Mutations in a minibinder against a mussel fibrinogen C-terminal domain-containing protein

The starting design is a 63-residue minibinder, an N-terminal loop followed by two helices, that lies against a fibrinogen C-terminal domain-containing protein from Mytilus edulis. All structures and changes in binding described here come from computer modelling of the complex, not from measurement.

Target sequence: MTEPTQPTDNVSTHRDCLAWKQSGSLTNGVYSISPDDKTILNVYCDMTTDGGGWVVFQRRSDGSENFFRDWQAYEDGFGTILGEFWIGNKYLHILTQVPTELRIDLEAWDGQKRYAKYSSFVIGDADSKYTLSVDGFGGNAGDGLAYHHGLKFSTHDQDNTQTSTTCAARNKGAWWYKACSHSSLNGEYLKTNGRADQNMGINWEKFKGDRYSLKGSSMMLRRKT

Starting binder sequence: MIFVPTKPETPEDERLRRATNEIIAALRELAEKADGEEREELLRLAVRVYERFQAEMERRARR

The predicted pose of the binder on its target:
Amino acid sequence: MTEPTQPTDNVSTHRDCLAWKQSGSLTNGVYSISPDDKTILNVYCDMTTDGGGWVVFQRRSDGSENFFRDWQAYEDGFGTILGEFWIGNKYLHILTQVPTELRIDLEAWDGQKRYAKYSSFVIGDADSKYTLSVDGFGGNAGDGLAYHHGLKFSTHDQDNTQTSTTCAARNKGAWWYKACSHSSLNGEYLKTNGRADQNMGINWEKFKGDRYSLKGSSMMLRRKT
Amino acid sequence: MIFVPTKPETPEDERLRRATNEIIAALRELAEKADGEEREELLRLAVRVYERFQAEMERRARR
């Protein structure tokens, strides 16, 4: 292929969902992005929530996807981009190497919807075990990530906690566990109209407590300008 | 594992992408207002539309 390169004439990707929105793409949907010189991936862009331009990296809605996955699966990503999915920890690391904000949307079985925002969101590299760094909490869901700040990611086959507790196995999920959590959005999907045993299911303690499994969640990130 | 563009979109490719996203957005908006089997059906349909779009873009990229 011997095509002349003109940045504005021939772009088939943009760096992220914000760049797609700024170029005139205003519809929620699937877009190809290139966040660095060597990574290209398809993502779901939310172009309407809170000013739009969000890369959605996690979604829970119906329990169709198994989230009790191993370390490699959480590194690479799994699921269906238009259904339930986790984008992959390796991509979260790449996507958060620029100043990045986080938004989390939560839905309860009674129809209540709440959100949390963080003005700083960084995922460390594989050597750090994809350590979570968050700051600048806002929103109306209560802060479910402060407890997890600075903690390593853990799966059932790679326990990076400082405790002997098997948090991932009990929750049937993966998260930045401590002993164990104040939130866990990758836990088992429970269709119980909310009721759950303590620390089971999809939890955000300051929204519905730790005995309530949420109906839905999404996690999304956006570059700060 | 995911189709990655290797050349610029043509105007026809861009039209297909835009139309595909409009269909997906509509199906997901309808699903948001539905429940049970109907919601799941609408979401599955959105997935099928996206998969067909990906297959078509892969076919066009081989040209």

The binder's loop runs past target Ile40 and Asn42. On its first helix, Arg17 rests against target Trp20, Asn21 hydrogen-bonds to the backbone of target Val30, and Ile24 and Arg28 meet target Leu82. From the second helix, Tyr50 covers a hydrophobic patch formed by target Val30, Ile81 and Leu82.

Step 1 mutates binder Phe3 to Ser and Ala25 to His, and predicted binding is reduced. Ser3 keeps the backbone hydrogen bond to target Asn42, which needs no particular side chain, and His25 leans on target Thr27, which the alanine only grazed. Losing an aromatic ring or adding bulk at position 25 could each be responsible. The starting design remains the running best.

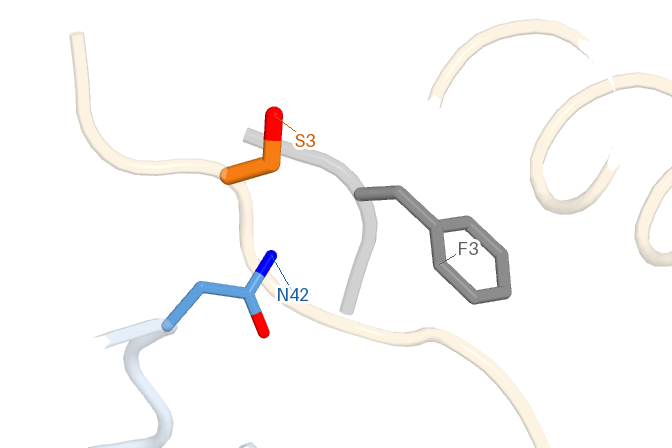
Phe3 to Ser beside target Asn42, with the old side chain in gray, the new one in orange and target residues in blue. Each close-up shows one of several predicted models, with close polar atoms joined by dashes; the text goes by what most predictions agree on, which may be fewer bonds.

Step 2 changes binder Pro8 to Arg and Glu41 to Arg, leaving predicted binding essentially unchanged. Position 8 trades target Glu3 and Asn10 for Asp9 and Val11, while position 41 has no lasting contact with either charge. Binder Glu22 also stops packing against target Thr27. Neither mutation is kept.

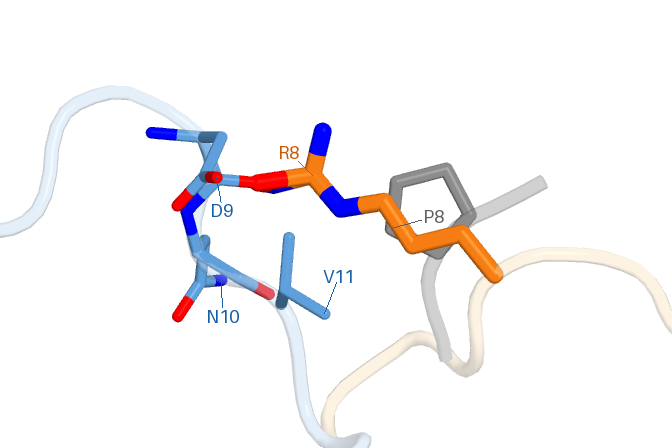
Pro8 to Arg near target Asp9, Asn10 and Val11, with the old binder laid onto the new pose.

In step 3, binder Ile24 to Phe and Arg28 to Lys have a strongly negative predicted effect. The complex can no longer be placed reliably. Both original residues engage target Leu82, Ile24 by packing and Arg28 by a hydrogen bond to its backbone. A rigid ring may crowd this spot, or lysine may lack arginine's reach, but the two causes cannot be separated. The pair is dropped.

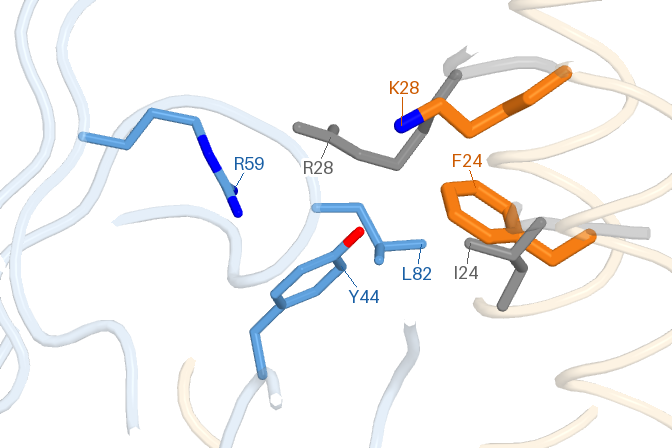
Ile24 to Phe and Arg28 to Lys, with target Tyr44, Arg59 and Leu82.

Step 4, binder Pro5 to Val with Lys7 to Arg, is expected to enhance affinity. Pro5 lay against target Ser32 and Ile40. Val5 lies along Ile40, Leu41 and Asn42 and makes a backbone-to-backbone hydrogen bond with Ile40, while binder Phe3 gains one with Asn42. Unlike proline, valine has a backbone NH and favors an extended chain, so it plausibly lets the loop pair with the target like a strand. Arg7 makes no persistent contact, although its contribution is not tested separately. Both mutations enter the running best.

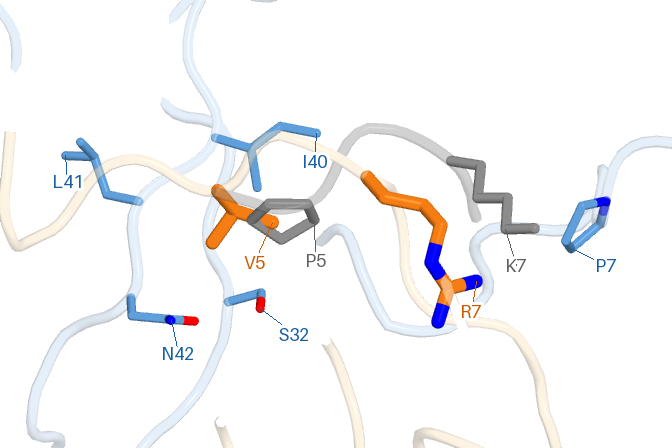
Pro5 to Val and Lys7 to Arg, with target Ser32, Ile40, Leu41 and Asn42 and the old binder laid onto the new pose.

Step 5 brings binder Arg17 to Asn and Tyr50 to His, and predicted binding is greatly reduced. Asn17 hydrogen-bonds to the backbone of target Val30 but gives up arginine's packing against Trp20 and Tyr31. His50 still covers target Val30, Ile81 and Leu82 but loses tyrosine's hydrogen bond to Asn42, and binder Val47 leaves target Thr80. Both replacements are shorter, and either could be costly. Neither is retained.

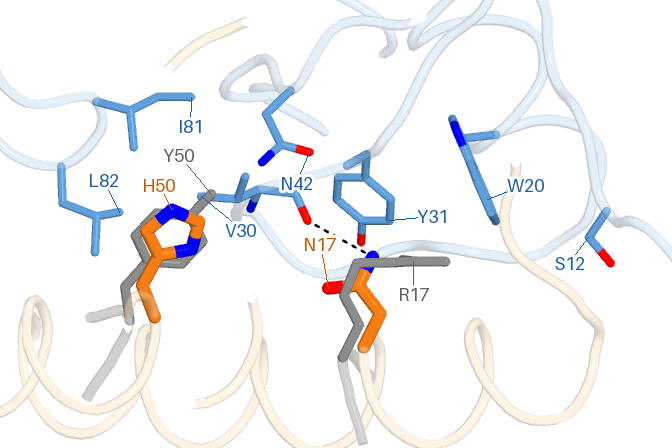
Arg17 to Asn and Tyr50 to His, with target Trp20, Val30, Tyr31, Asn42, Ile81 and Leu82.

With binder Phe3 to Leu and Arg17 to Val in step 6, expected affinity falls sharply. No dependable binding mode emerges. In the running best, Phe3 nestles among target Gly77, Ile81, Phe85, Trp86 and Ile87, a largely hydrophobic site that leucine may fill less well. Valine, in turn, is probably too short to replace Arg17 against target Trp20 and Tyr31. Both mutations are set aside.

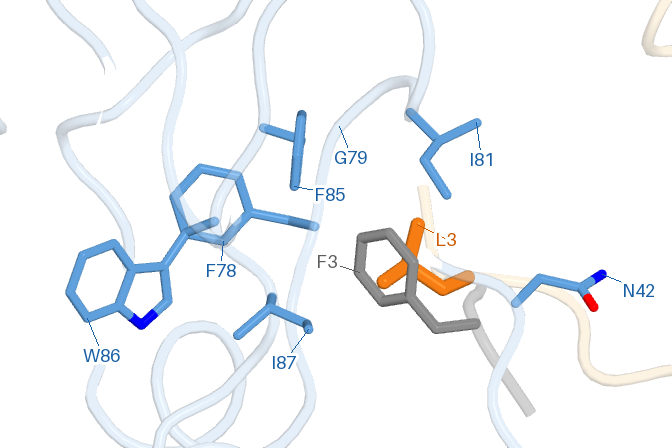
Phe3 to Leu among target Asn42, Ile81, Phe85, Trp86 and Ile87.

Step 7 makes binder Arg17 to Asn alone, and the predicted effect is strongly negative. Asn17 only brushes target Val30 and leaves Trp20 and Tyr31, and the backbone bond between binder Val5 and target Ile40 disappears. This mutation is thus enough to explain a loss like that of step 5, leaving the effect of His50 unknown. Arg17 stays.

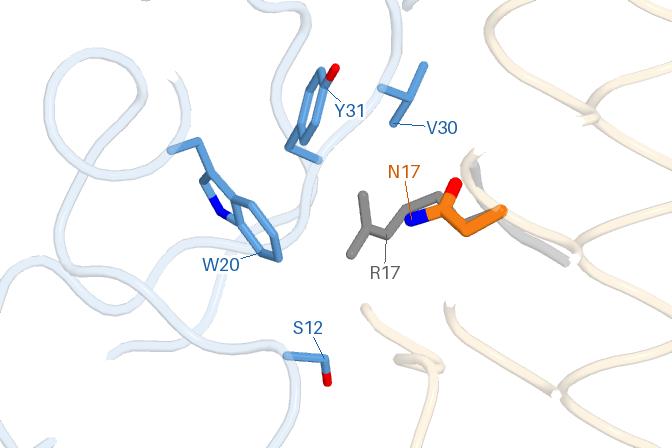
Arg17 to Asn near target Ser12, Trp20, Val30 and Tyr31.

In step 8, binder Arg15 to Glu makes little difference to predicted binding. Neither side chain holds a contact with the target, which probably explains why reversing the charge is tolerated. Binder Val47 loses its packing against target Thr80 at no evident cost. The running best stands.

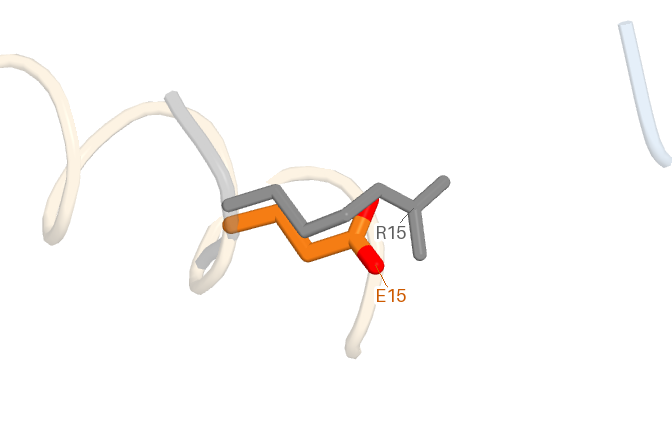
Arg15 to Glu, with no target residue close enough to be drawn.

Step 9, binder Arg17 to Gln, is expected to reduce affinity, though less severely than asparagine. Gln17 keeps target Tyr31 but not Trp20. Binder Arg7 and Asn21 pick up packing against target Ile40 and Tyr31, respectively, but Phe3 and Val5 lose their backbone pairing with the target. The series of arginine, glutamine and asparagine suggests that length matters here, perhaps along with a positive charge beside aromatic rings. The mutation is not kept.

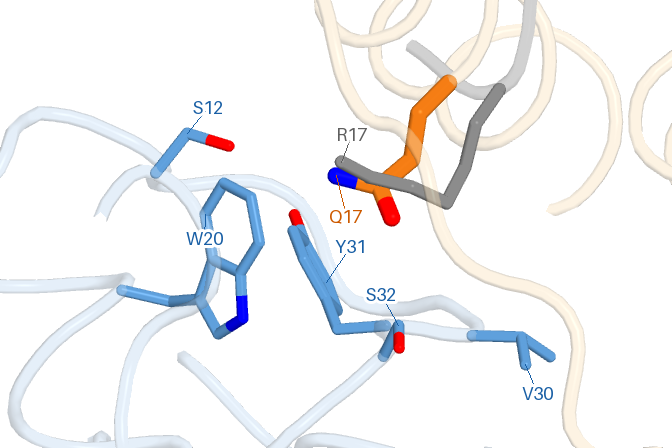
Arg17 to Gln near target Trp20, Val30, Tyr31 and Ser32.

Step 10 mutates binder Arg63 to Leu, and predicted binding is about the same. A hydrogen bond to the backbone of target Thr5 is lost, and leucine finds no stable partner. A bond between two probably flexible chain ends may be worth little. Arg63 remains.

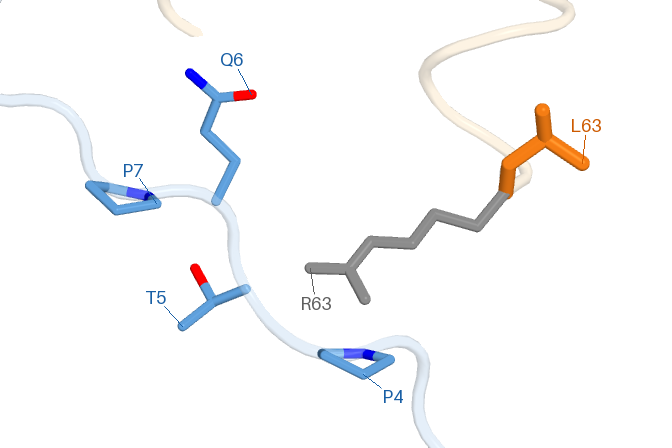
Arg63 to Leu beside target Pro4, Thr5, Gln6 and Pro7.

For binder Glu14 to Asp in step 11, the predicted effect is neutral. Glu14 skims target Val11 and Trp20, whereas the shorter Asp14 settles against Val11. The charge is conserved and the contact appears peripheral. The running best keeps Glu14.

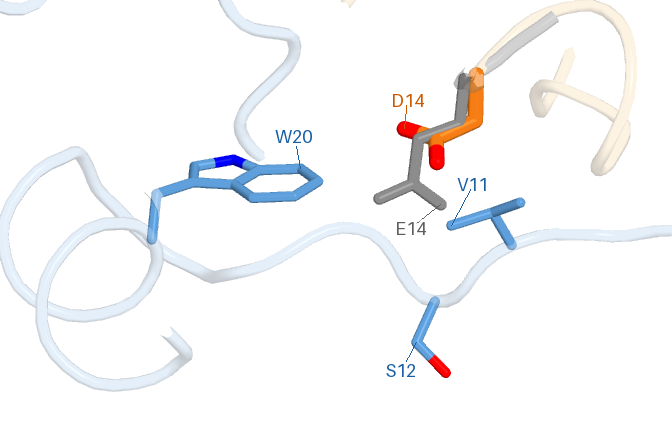
Glu14 to Asp near target Val11, Ser12 and Trp20.

Step 12 changes binder Ile2 to Pro and Pro8 to Val, and predicted binding is improved. Position 2 shifts from target Phe78 and Gly79 to Gly77. Position 8 gives up packing against target Asn10 for glancing contacts with Val11, Thr13 and Ile40, and binder Val47 leaves target Thr80. These contacts do not explain the gain. Moving a proline within the loop may help it adopt its bound shape, but neither mutation can be credited alone. Both are carried forward.

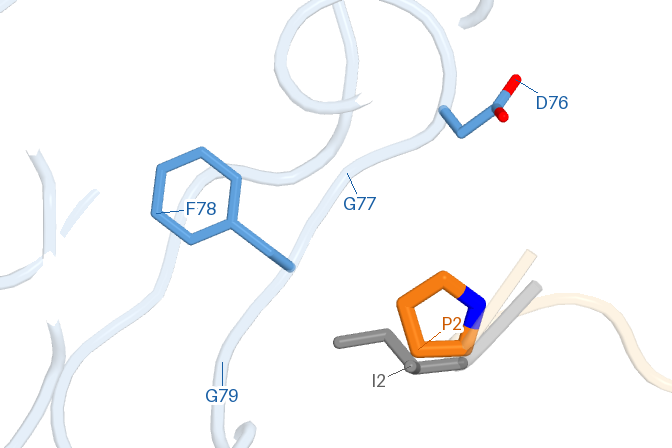
Ile2 to Pro beside target Asp76, Gly77, Phe78 and Gly79.

In step 13, binder Asn21 to Thr and Glu40 to Arg are expected to reduce affinity greatly. The binder's position becomes uncertain. Asn21 packed against target Gly29 and hydrogen-bonded to the backbone of Val30, an arrangement that the shorter, branched threonine may not reproduce. Glu40 sat near the like charge of target Asp62. The pair is discarded.

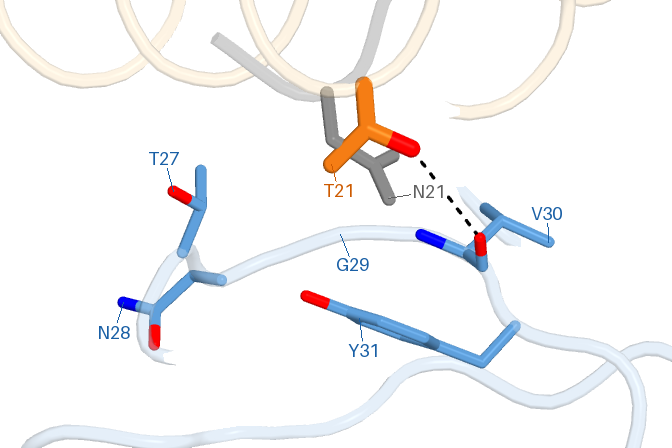
Asn21 to Thr near target Thr27, Gly29, Val30 and Tyr31.

Step 14 replaces binder Arg17 and Arg28 with Tyr, and the predicted effect is heavily negative. Again there is no trustworthy model of the complex. In the current running best, Arg17 packs against target Tyr31 and hydrogen-bonds to Ser32, Asn42 and the Val30 backbone, while Arg28 bonds to target Tyr44 and the Leu82 backbone. A stiff ring with one hydroxyl is unlikely to serve such networks, though either position could account for the loss. Both arginines stay.

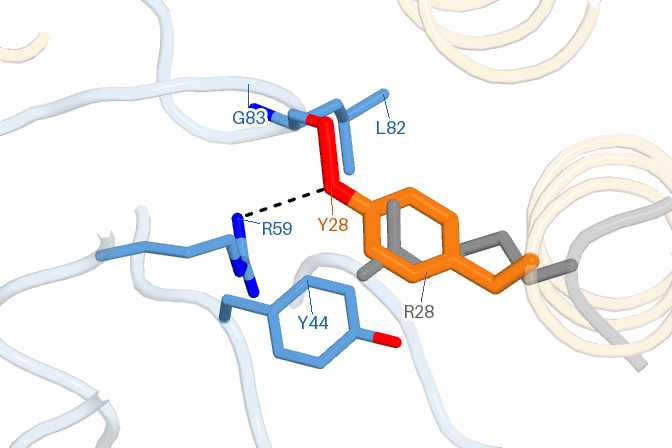
Arg28 to Tyr among target Tyr44, Arg59, Leu82 and Gly83.

Step 15, binder Pro11 to Arg, leaves expected affinity largely unchanged. Pro11 had no steady partner, and Arg11 forms a backbone-to-backbone hydrogen bond with target Asp9. Like the bond in step 10, it involves the target's N-terminal segment and seems to count for little. The mutation is not adopted.

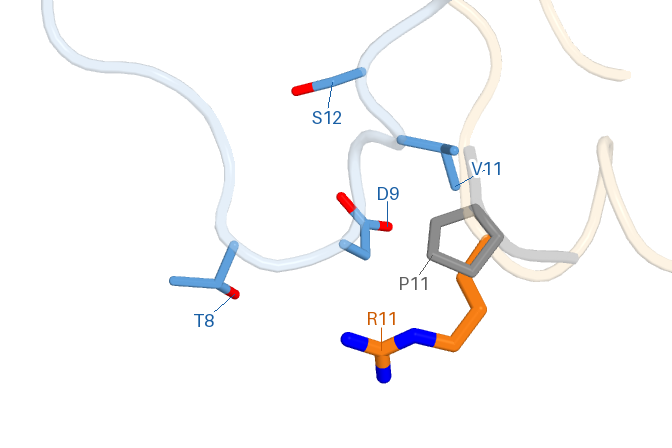
Pro11 to Arg beside target Thr8, Asp9, Val11 and Ser12.

Step 16 makes binder Glu40 to Arg alone, and predicted binding is improved. Arg40 has no lasting target contact, so the benefit probably comes from removing a negative charge near target Asp62. Binder Phe3, Asn21 and Arg28 gain packing against target Gly79, Val30 and Tyr44, respectively, while Glu22 loses its packing against Thr27. The result points to Asn21 to Thr as the damaging mutation in step 13. Arg40 joins the running best.

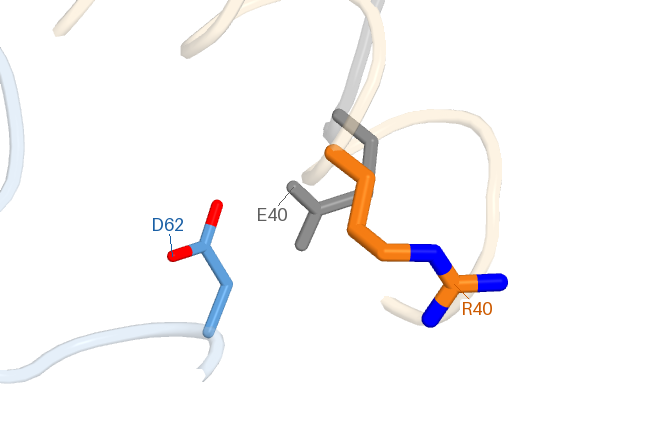
Glu40 to Arg near target Asp62.

The best design overall carries Ile2 to Pro, Pro5 to Val, Lys7 to Arg, Pro8 to Val and Glu40 to Arg. Its interface is modelled with confidence, and its predicted binding is greatly improved over the start.

Final binder sequence: MPFVVTRVETPEDERLRRATNEIIAALRELAEKADGEERRELLRLAVRVYERFQAEMERRARR

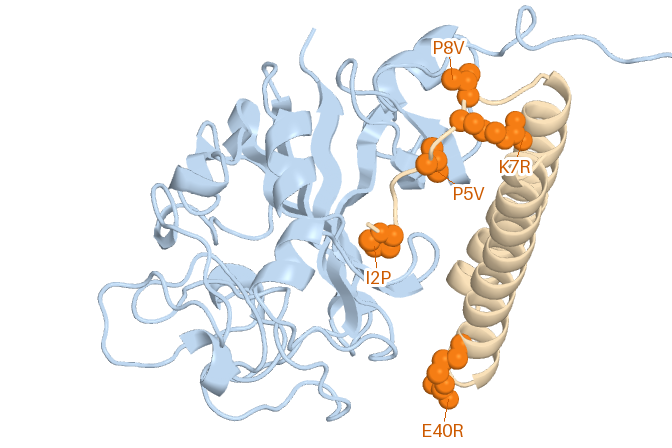
The final complex, with the target in pale blue, the binder in pale orange and side chains that differ from the start as orange spheres.

Against this target, the predictions favor an extended N-terminal loop that pairs its backbone with target Ile40 and Asn42, with valine rather than proline at binder position 5 and Phe3 against target Ile81, Phe85 and Ile87. On the first helix they favor a long arginine at position 17 beside target Val30 and Tyr31, and an asparagine at 21 that bonds to the Val30 backbone. Binder Ile24 and Tyr50 provide hydrophobic cover for target Leu82, and Arg28 bonds to target Tyr44 despite the like charge of Arg59 nearby. The case for Phe3, Val5, Ile24, Arg28 and Tyr50 rests on contacts and paired mutations only. Salt bridges from binder Glu32 to target Lys113 and from binder Arg39 to target Glu107 appear in the final model but are untested.

The predictions argue against shortening binder Arg17 or Asn21, and against an acidic residue at position 40 near target Asp62. Binder positions 11, 14, 15 and 63 tolerate the substitutions tried, with no predicted gain.